# Edits to a nanobody modelled against erythropoietin

The target was erythropoietin from Clupeocephala.

Target sequence: MLQKTGRGLLALLLIVLEWTRPGLPTPLRPICDLRVLDHFIKEARDAEVAMKSCREGCSLSDSVTVPQTTVDFDVWEKKNALEQAQEVQSGLWLLQQALSLLRTSVTNTAMHSHIDNSIRNLLSINAVLRSLNIQEYTPPASTAGLEGTWRVSSATDLLQVHVNFLRGKVRLLLLDAQACQQDVS

Starting nanobody, numbered sequentially along the chain: QVQLVESGGGPVEAGGSLRLSCAASGRNLRKYALAWFRQAPGKEREFLSVLTWFDGEISIADSVKGRFTMSRDPAKITVYLQMNGLKPEDTAVYYCAATRILGFGKYGDPSLYDDWGQGTQVTVSS

Here is the predicted structure of the unmutated complex.
């Protein structure tokens, strides 16, 4: 049983399993159904493919800071749930900043819906993480100098990092989250 | 540590097909990526394909895309390499390899892989 700390998050998956009473809705968490995450990953791949085909108006105006996507399972498994969640939340925040810059840099209007969908999907993942009673992440004042990060200067590389972050760390967090496992019995 | 056993190699005529198998045994097998490499005489190991077990995603090297496909048996922790349209230049020892690292973009580097099978010979005659 994963212990949760936030009051605003307590209305969530654990309430369903341990504190659910007759008359309370059982919340369906879209991201805890990994088919929803699979859809977000597909949309991220579609954006990457579209960006590779873009001939004009698809440049990133400045390099951006992105999270590391590589995962060593032995290291990951030794982290506790809070450490894993903080790593994912930090990466989601970095990608949100980077995709927002990309959105303002790209003038090709065919790409705008792809980038907008990707940003919306990141916000949805953040909302689920808050609802799982995971401690709130306080973003830094800037992206400069953050450890465990690196920089990319091409839009294609940014979208590739986005895909790989969702496939790796986000999926692993959700697969291992006990709150989500209690919903999937 | 995981043990990997390749099978299914052998002689085949040009244009023919073979299916290679790699059976994995050991602990924590679902947290591995499993890859196929090949090595022709006098050449470096060449990456062919990789499957990340936990999400089932497959990546195939451009050099064999369209002719080679990778698949798995979820019940047995076994992966397959289906090779169609075989050519004499496909003659090589084919290896299965495993890593516990999700190394997106790095899977072509043999040093990523901690465990290797002994290989199975594929010989394509003209």
């Amino acid at each position: 049983m994963l212990q949760k700390t936030g009051r605003g998050l307590l209305a969530l998956l654990l309430i369903v399993l341990e504190w659910t009473r007759p008359g309370l809705p059982t919340p369906l968490r879209p991201i805890c159904d990994l088919r929803v995450l699979d859809h977000f990953i597909k949309e991220a791949r579609d954006a990457e493919v579209a960006m590779k085909s873009c001939r004009e108006g698809c440049s990133l105006s400045d390099s951006v800071t992105v999270p590391q996507t590589t995962v060593d399972f032995d290291v990951w498994e030794k982290k506790n749930a809070l450490e894993q969640a903080q790593e994912v939340q930090s990466g989601l925040w970095l990608l949100q900043q980077a995709l927002s810059l990309l959105r303002t840099s790209v003038t090709n209007t065919a790409m705008h819906s792809h980038i907008d969908n990707s940003i919306r999907n990141l916000l949805s993942i953040n909302a689920v993480l808050r609802s799982l009673n995971i401690q709130e992440y306080t973003p830094p004042a800037s992206t400069a100098g953050l450890e465990g990060t690196w920089r990319v200067s091409s839009a294609t590389d940014l979208l590739q990092v986005h895909v790989n972050f969702l496939r790796g760390k986000v999926r692993l967090l959700l697969l291992d989250a006990q709150a989500c496992q209690q919903d999937v019995s | 540590q995981v043990q990997l056993v390749e099978s299914g190699g052998g002689p085949v005529e040009a244009g023919g097909s073979l299916r290679l198998s790699c059976a994995a045994s050991g602990r924590n097998l679902r947290k591995y990526a499993l890859a196929w490499f090949r090595q022709a005489p006098g050449k470096e190991r060449e990456f062919l394909s990789v499957l990340t077990w936990f999400d089932g995603e497959i990546s195939i090297a451009d050099s064999v895309k369209g002719r080679f496909t990778m698949s798995r048996d979820p019940a047995k922790i076994t992966v397959y390499l289906q090779m169609n349209g075989l050519k004499p230049e496909d003659t090589a020892v084919y290896y299965c390899a495993a890593t516990r690292i999700l190394g997106f973009g790095k899977y072509g580097d043999p040093s990523l892989y901690d465990d290797w099978g002994q290989g199975t010979q594929v010989t394509v005659s003209s």

All structures and outcomes reported here came from computational prediction rather than measurement.

## Trial 1: R100L

The starting design served as the first template, the best design so far. In its CDR3, R100 formed salt bridges with target D74 and E77, packed against F73 and D74, and hydrogen-bonded to F73 backbone to backbone. The predicted outcome of R100L was a large decline in binding, with no reliable pose. Leucine cannot pair with carboxylates, so this acidic patch probably needed arginine's charge and reach.

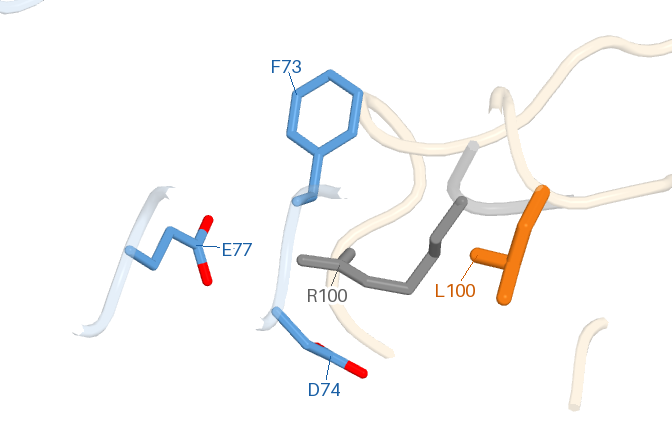
R100L beside target F73, D74 and E77, with the old side chain in gray, the new one in orange and target residues in blue. These views use one predicted model apiece and draw its polar contacts as dashes; only those that persist from model to model count as bonds in the text.

## Trial 2: K31F, F54S, R100G, L102W

Binder K31 (CDR1) touched target F73 and E77, and F54 (CDR2) lay against R171, L172 and L175. In CDR3, R100 engaged F73, D74 and E77, while L102 met V71 and F73. With these four edits, the binder likely ranked far below the template. No dependable complex emerged. Losing R100 again might have sufficed, but the other edits could have contributed.

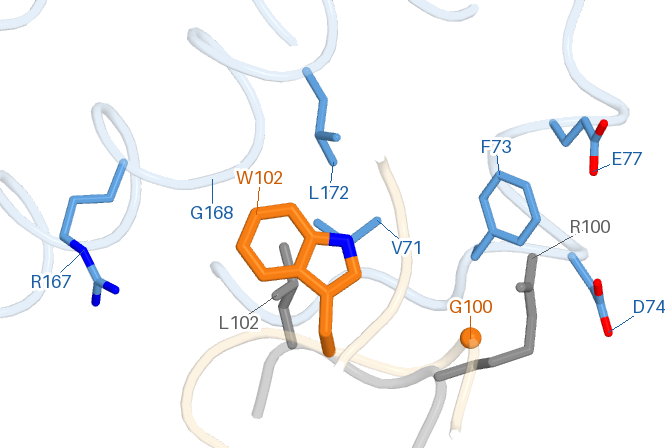
L102W and R100G with target V71, F73, D74, E77 and L172.

## Trial 3: G56P

Binder G56, in CDR2, had no consistent contact with the target. The prediction for G56P was an improvement, and the variant became the template. Proline only grazed target D38 and R171, but its neighbours gained salt bridges: binder D55 with target R171, in place of packing, and binder E57 with target R167. Proline restricts the backbone and may have held these acids toward the arginines.

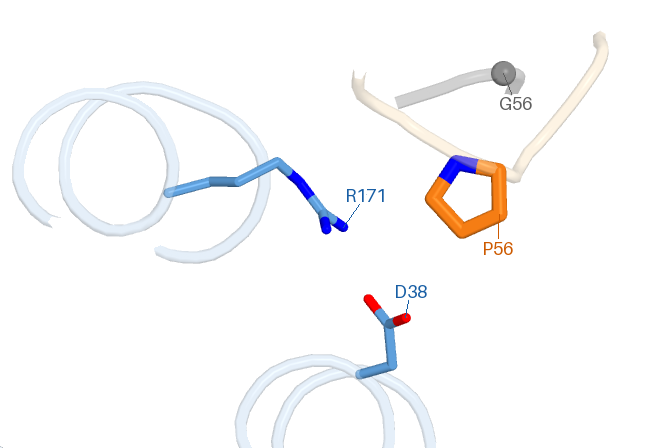
G56P with target D38 and R171.

## Trial 4: F54P, E57Y, L102M, F104L

Binder F54 rested on target F73, R171, L172 and L175, and E57 paired with R45 and R167. L102 contacted target V71, F73 and L172, while F104 covered T69, N164, R167 and G168. The binder with these edits was predicted to underperform the template by a wide margin. Its placement was uncertain. Removing phenylalanine packing and an acidic group together was a plausible, though inseparable, set of causes.

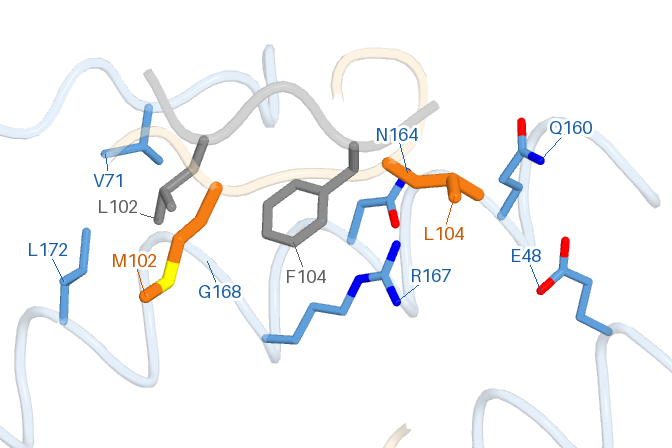
L102M and F104L with target V71, N164, R167, G168 and L172.

## Trial 5: N28K, T52V

Neither N28 (CDR1) nor T52 (CDR2) held a steady target contact in the template, although T52 had hydrogen-bonded to target R167 in the starting design. Carrying N28K and T52V, the binder formed a stronger predicted interaction, and both edits were kept. K28 packed against target E77 and formed a salt bridge with it, while V52 made no stable contact. Binder K31 gained packing on target L172, and binder L102 on target G168. The added charge pair may have helped, but neither edit was tested alone.

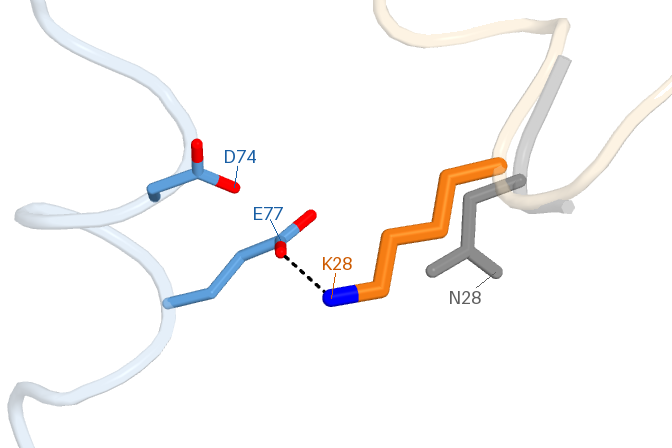
N28K with target D74 and E77.

## Trial 6: K106G

Binder K106, in CDR3, hydrogen-bonded to target T70. The computed outcome of K106G was a decline in binding. Glycine made no lasting contact, and binder L102 lost its packing on target G168. The missing hydrogen bond or a more flexible loop could have been responsible.

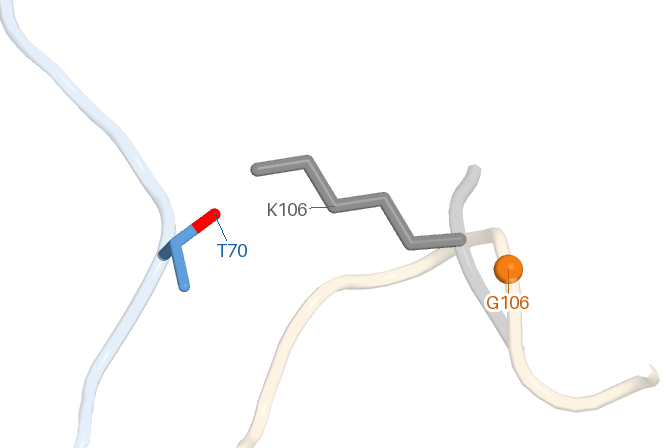
K106G with target T70.

## Trial 7: L102E

Binder L102 packed against target V71, F73 and G168 and shared a backbone hydrogen bond with V71. With L102E, the binder likely ranked far below the template. The model could not place it with confidence. Burying a carboxylate against this nonpolar surface would probably cost hydration without supplying a partner charge.

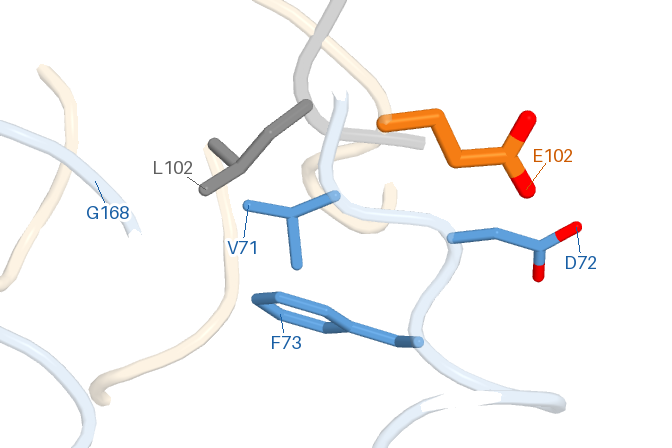
L102E with target V71, D72, F73 and G168.

## Trial 8: K28N, F104Y

Binder K28 formed a salt bridge with target E77, and F104 lay on target N164, R167 and G168. In prediction, K28N with F104Y was a neutral change, and the template stayed. N28 hydrogen-bonded to target E77, against which binder K31 now also packed. Y104 kept target N164 and R167 but not G168. Similar contacts may have sufficed, or opposing effects cancelled; either way, lysine at 28 did not appear essential.

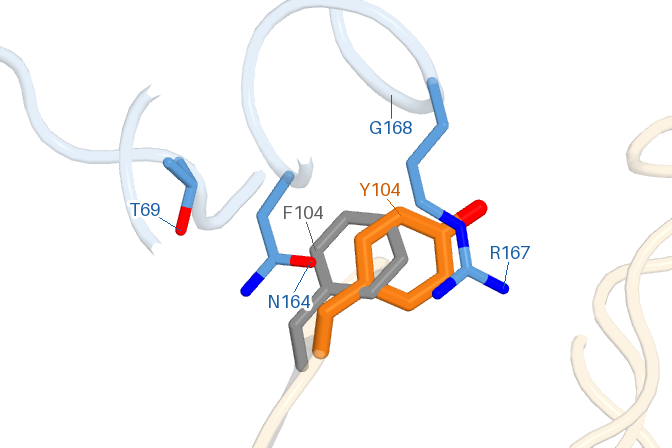
F104Y with target T69, N164, R167 and G168.

## Trial 9: K31P, E57D

Binder K31 packed on target F73 and L172 and paired with E77 and D176; binder E57 bridged target R45 and R167. The edited binder was predicted to underperform the template. The pose shifted, leaving P31 with only F73 and the shorter D57 with only R45. Binder D55 also lost its salt bridge to target R171, and binder K106 its hydrogen bond to target T70. Reduced charge pairing on both loops probably contributed.

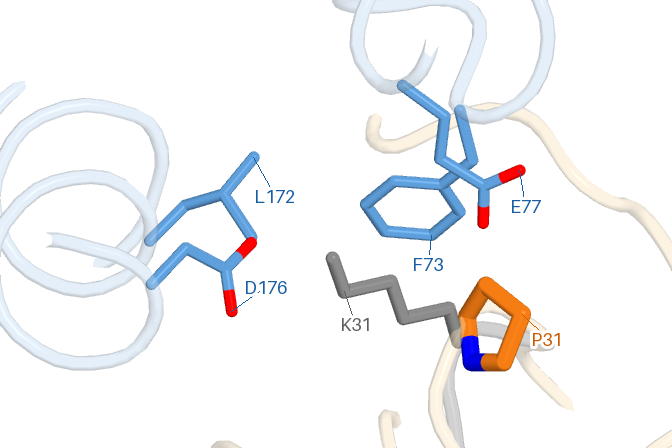
K31P with target F73, E77, L172 and D176.

## Trial 10: D55F, K106N

Binder D55 formed salt bridges with target R167 and R171, and K106 hydrogen-bonded to target T70. Carrying D55F and K106N, the binder formed a much weaker modelled interaction than the template. F55 lay against both arginines, N106 had no steady partner, and binder F54 lost its packing on target F73, R171 and L172. The ring seemed a poor replacement for the charge and may have displaced its neighbour, although K106N could share the blame.

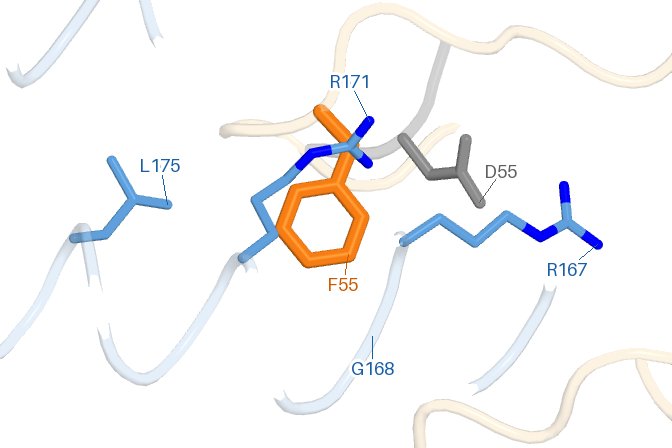
D55F with target R167, G168, R171 and L175.

## Trial 11: Y32L

Binder Y32, in CDR1, only brushed target F73. The predicted outcome of Y32L was essentially no change in binding, and the edit was not kept. Leucine touched F73 just as lightly, and binder K28 gained a salt bridge with target D74. This peripheral position apparently did not require an aromatic ring.

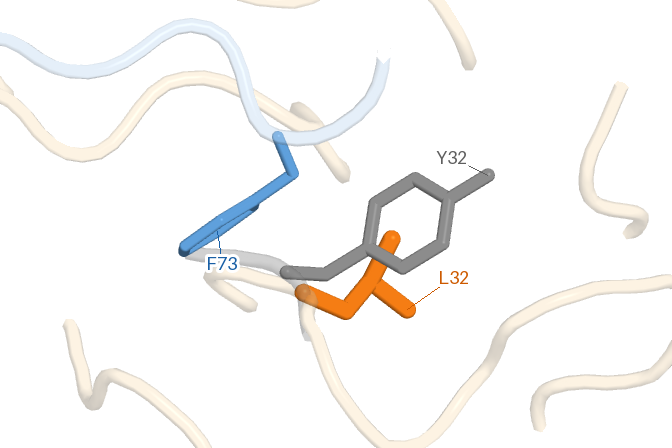
Y32L with target F73.

## Trial 12: F54Y, P56D, R100K, L102M

In CDR2, F54 packed on target F73, R171, L172 and L175, and P56 skimmed D38 and R171. In CDR3, R100 engaged target F73, D74 and E77, and L102 met V71, F73 and G168. With these edits, the binder likely ranked far below the template. No trustworthy pose was obtained. Although most of the substitutions were conservative, together they may have disturbed the fit, while P56D removed the backbone restraint introduced earlier.

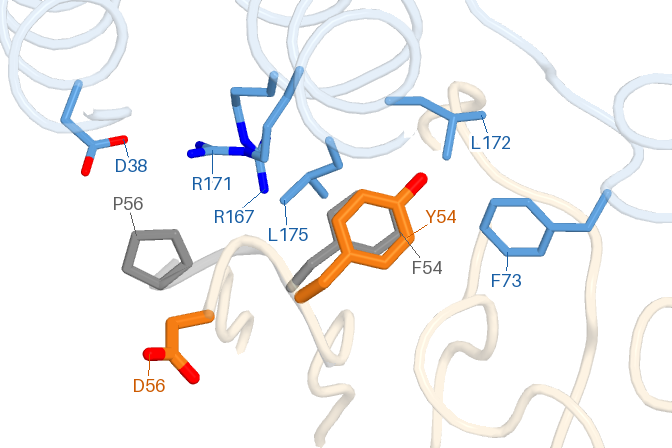
F54Y and P56D, laid onto the earlier design's pose, with target D38, F73, R171, L172 and L175.

## Trial 13: K31R, G103R, S111D, D114S

Binder K31 contacted target F73, L172, E77 and D176. In CDR3, G103 grazed target T70, while S111 and D114 had no steady contacts. The prediction for these four edits was an improvement, and all entered the template. R31 retained F73 and the D176 salt bridge but lost E77 and L172. R103 still only grazed T70, and D111 and S114 remained without steady partners. Binder L102 lost target G168, and binder K106 its hydrogen bond to target T70. The contacts did not explain the gain, and no edit could be singled out.

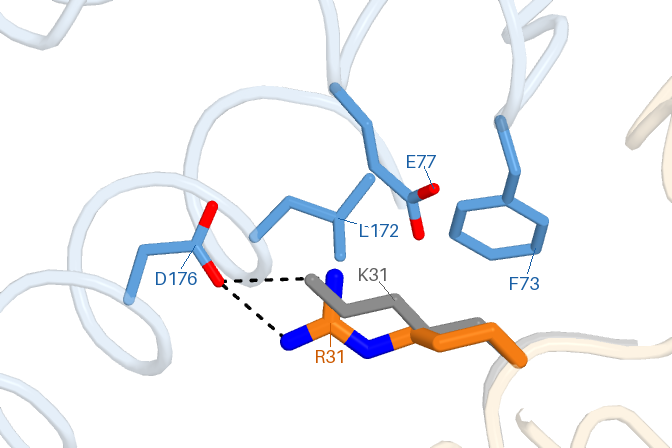
K31R with target F73, E77, L172 and D176.

## Trial 14: R31F, F54M

Binder R31 packed on target F73 and paired with D176; binder F54 covered target F73, R171, L172 and L175. The binder with R31F and F54M was predicted to underperform the template. F31 packed on F73 and L172, M54 kept all the partners of F54, and binder K28 gained packing on target E77. The added packing apparently failed to offset the lost salt bridge, the looser fit of a flexible methionine, or both.

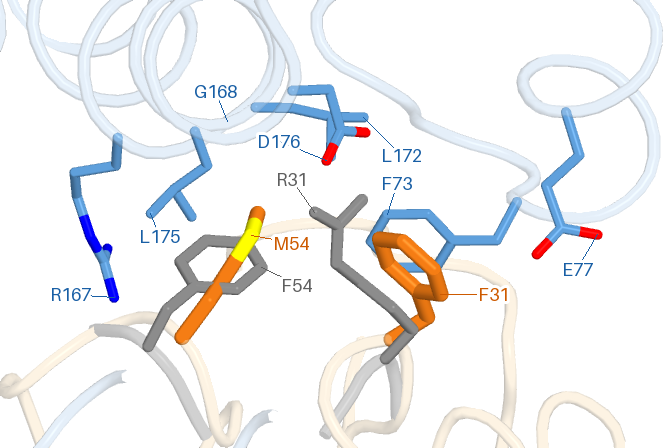
F54M and R31F, with the old binder laid onto the new pose, beside target F73, L172, L175 and D176.

## Trial 15: E57L, L102F

Binder E57 formed salt bridges with target R45 and R167, and L102 sat against target V71 and F73. Carrying E57L and L102F, the binder formed a far weaker predicted interaction than the template. L57 packed against the arginines but could not pair with their charges. F102 kept the backbone hydrogen bond and packing of leucine and also reached target L172, while binder F54 lost target F73. Lost charge pairing and crowding by the larger ring were both plausible causes.

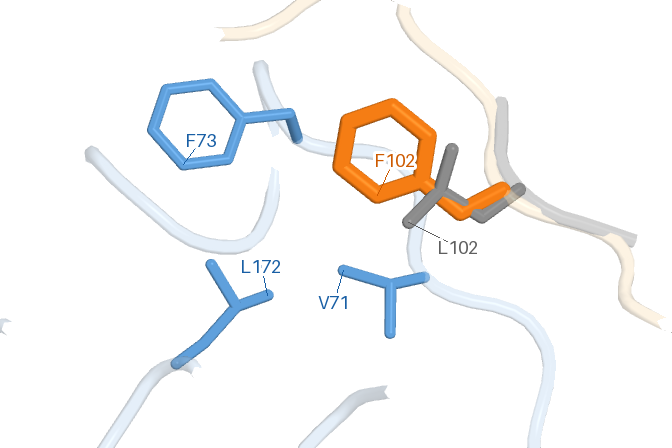
L102F with target V71, F73 and L172.

## Trial 16: R31F, D55F, E57M, R100K

All four original residues formed salt bridges: binder R31 with target D176, D55 with R167 and R171, E57 with R45 and R167, and R100 with D74 and E77. The computed outcome of replacing them was a steep decline in binding. The complex had no well-defined pose. Only position 100 stayed charged, so much of the electrostatic complementarity was probably lost.

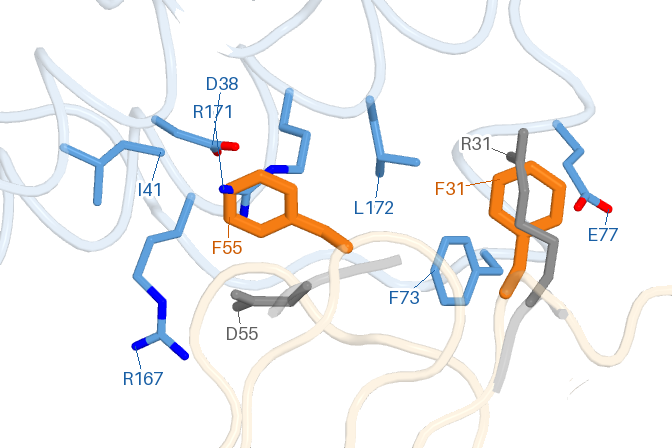
D55F and R31F, laid onto the earlier design's pose, with target F73, E77, R167, R171 and L172.

## Trial 17: R31K, F54V, D55E, E57N

Binder R31 met target F73 and D176, F54 lay on the patch around target L172, and D55 and E57 together paired with target R45, R167 and R171. With these edits, the binder likely ranked far below the template. No convincing pose resulted. Lysine at 31 had served earlier templates, which pointed toward CDR2, where the edits shrank the hydrophobic side chain, lengthened one acid and neutralized the other.

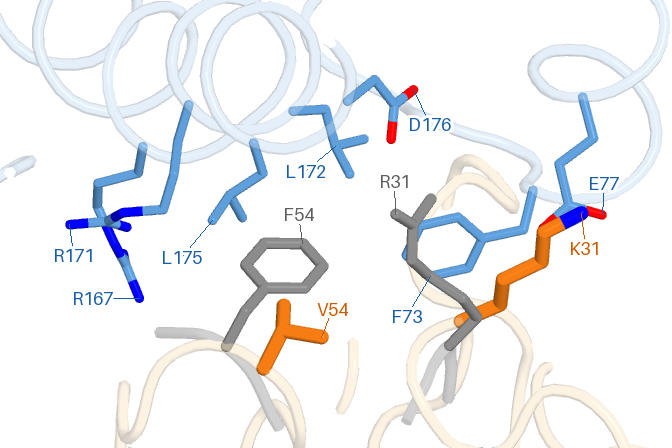
R31K and F54V, laid onto the earlier design's pose, with target F73, R171, L172, L175 and D176.

## Trial 18: D55Y, L102Q

Binder D55 paired with target R167 and R171, while L102 packed on target V71 and F73 and hydrogen-bonded to the V71 backbone. The prediction for D55Y with L102Q was a major setback. The binder's position could not be reliably modelled. Removing an acid from beside the arginines and setting a polar amide on a nonpolar surface could each have contributed.

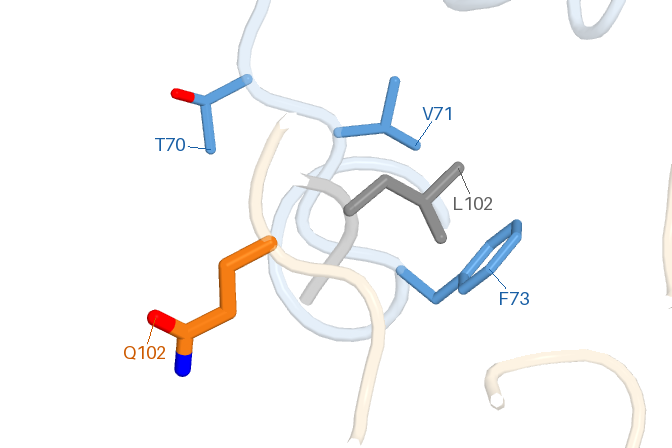
L102Q with target T70, V71 and F73.

## Final design and the target's preferences

The best design came from trial 13 and carried N28K, K31R, T52V, G56P, G103R, S111D and D114S. Its modelled interface was confident, and its predicted binding ranked far above the start.

Final sequence: QVQLVESGGGPVEAGGSLRLSCAASGRKLRRYALAWFRQAPGKEREFLSVLVWFDPEISIADSVKGRFTMSRDPAKITVYLQMNGLKPEDTAVYYCAATRILRFGKYGDPDLYSDWGQGTQVTVSS

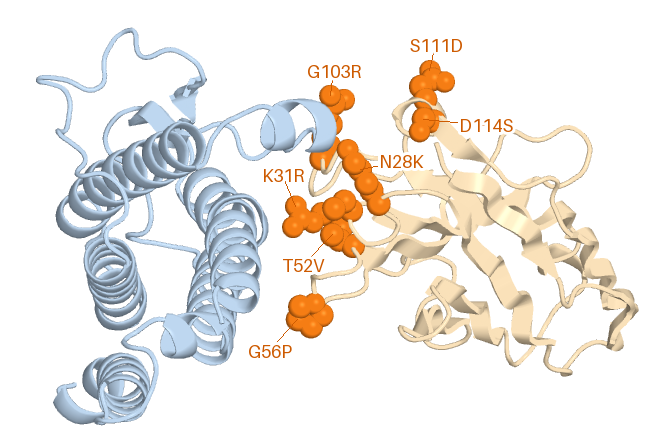
The whole final complex, with the target in pale blue, the binder in pale orange and side chains differing from the start as orange spheres.

The predictions favored matched charges around a hydrophobic core. Binder R100 suited target D74 and E77, and a basic residue at 31 suited target D176. Binder D55 and E57 complemented target R45, R167 and R171, apparently supported by P56, the only improving edit tested alone.

For packing, the predictions favored binder F54 against target F73, R171, L172 and L175, and binder L102 against target V71 and F73. An aromatic residue at 104 lay on target N164 and R167, and binder I101, never edited, rested on target D72. Backbone hydrogen bonds from binder 100 and 102 to target F73 and V71 tied CDR3 to the target. Binder positions 28 and 32 appeared more tolerant.

The predictions disfavored exchanging the charges at 31, 55, 57 or 100 for nonpolar groups, placing an acid at 102, or putting glycine at 106. Every variant that altered F54, D55, E57, R100 or L102 ranked lower, although only R100L and L102E were isolated among them. Added packing did not rescue any variant that gave up these salt bridges.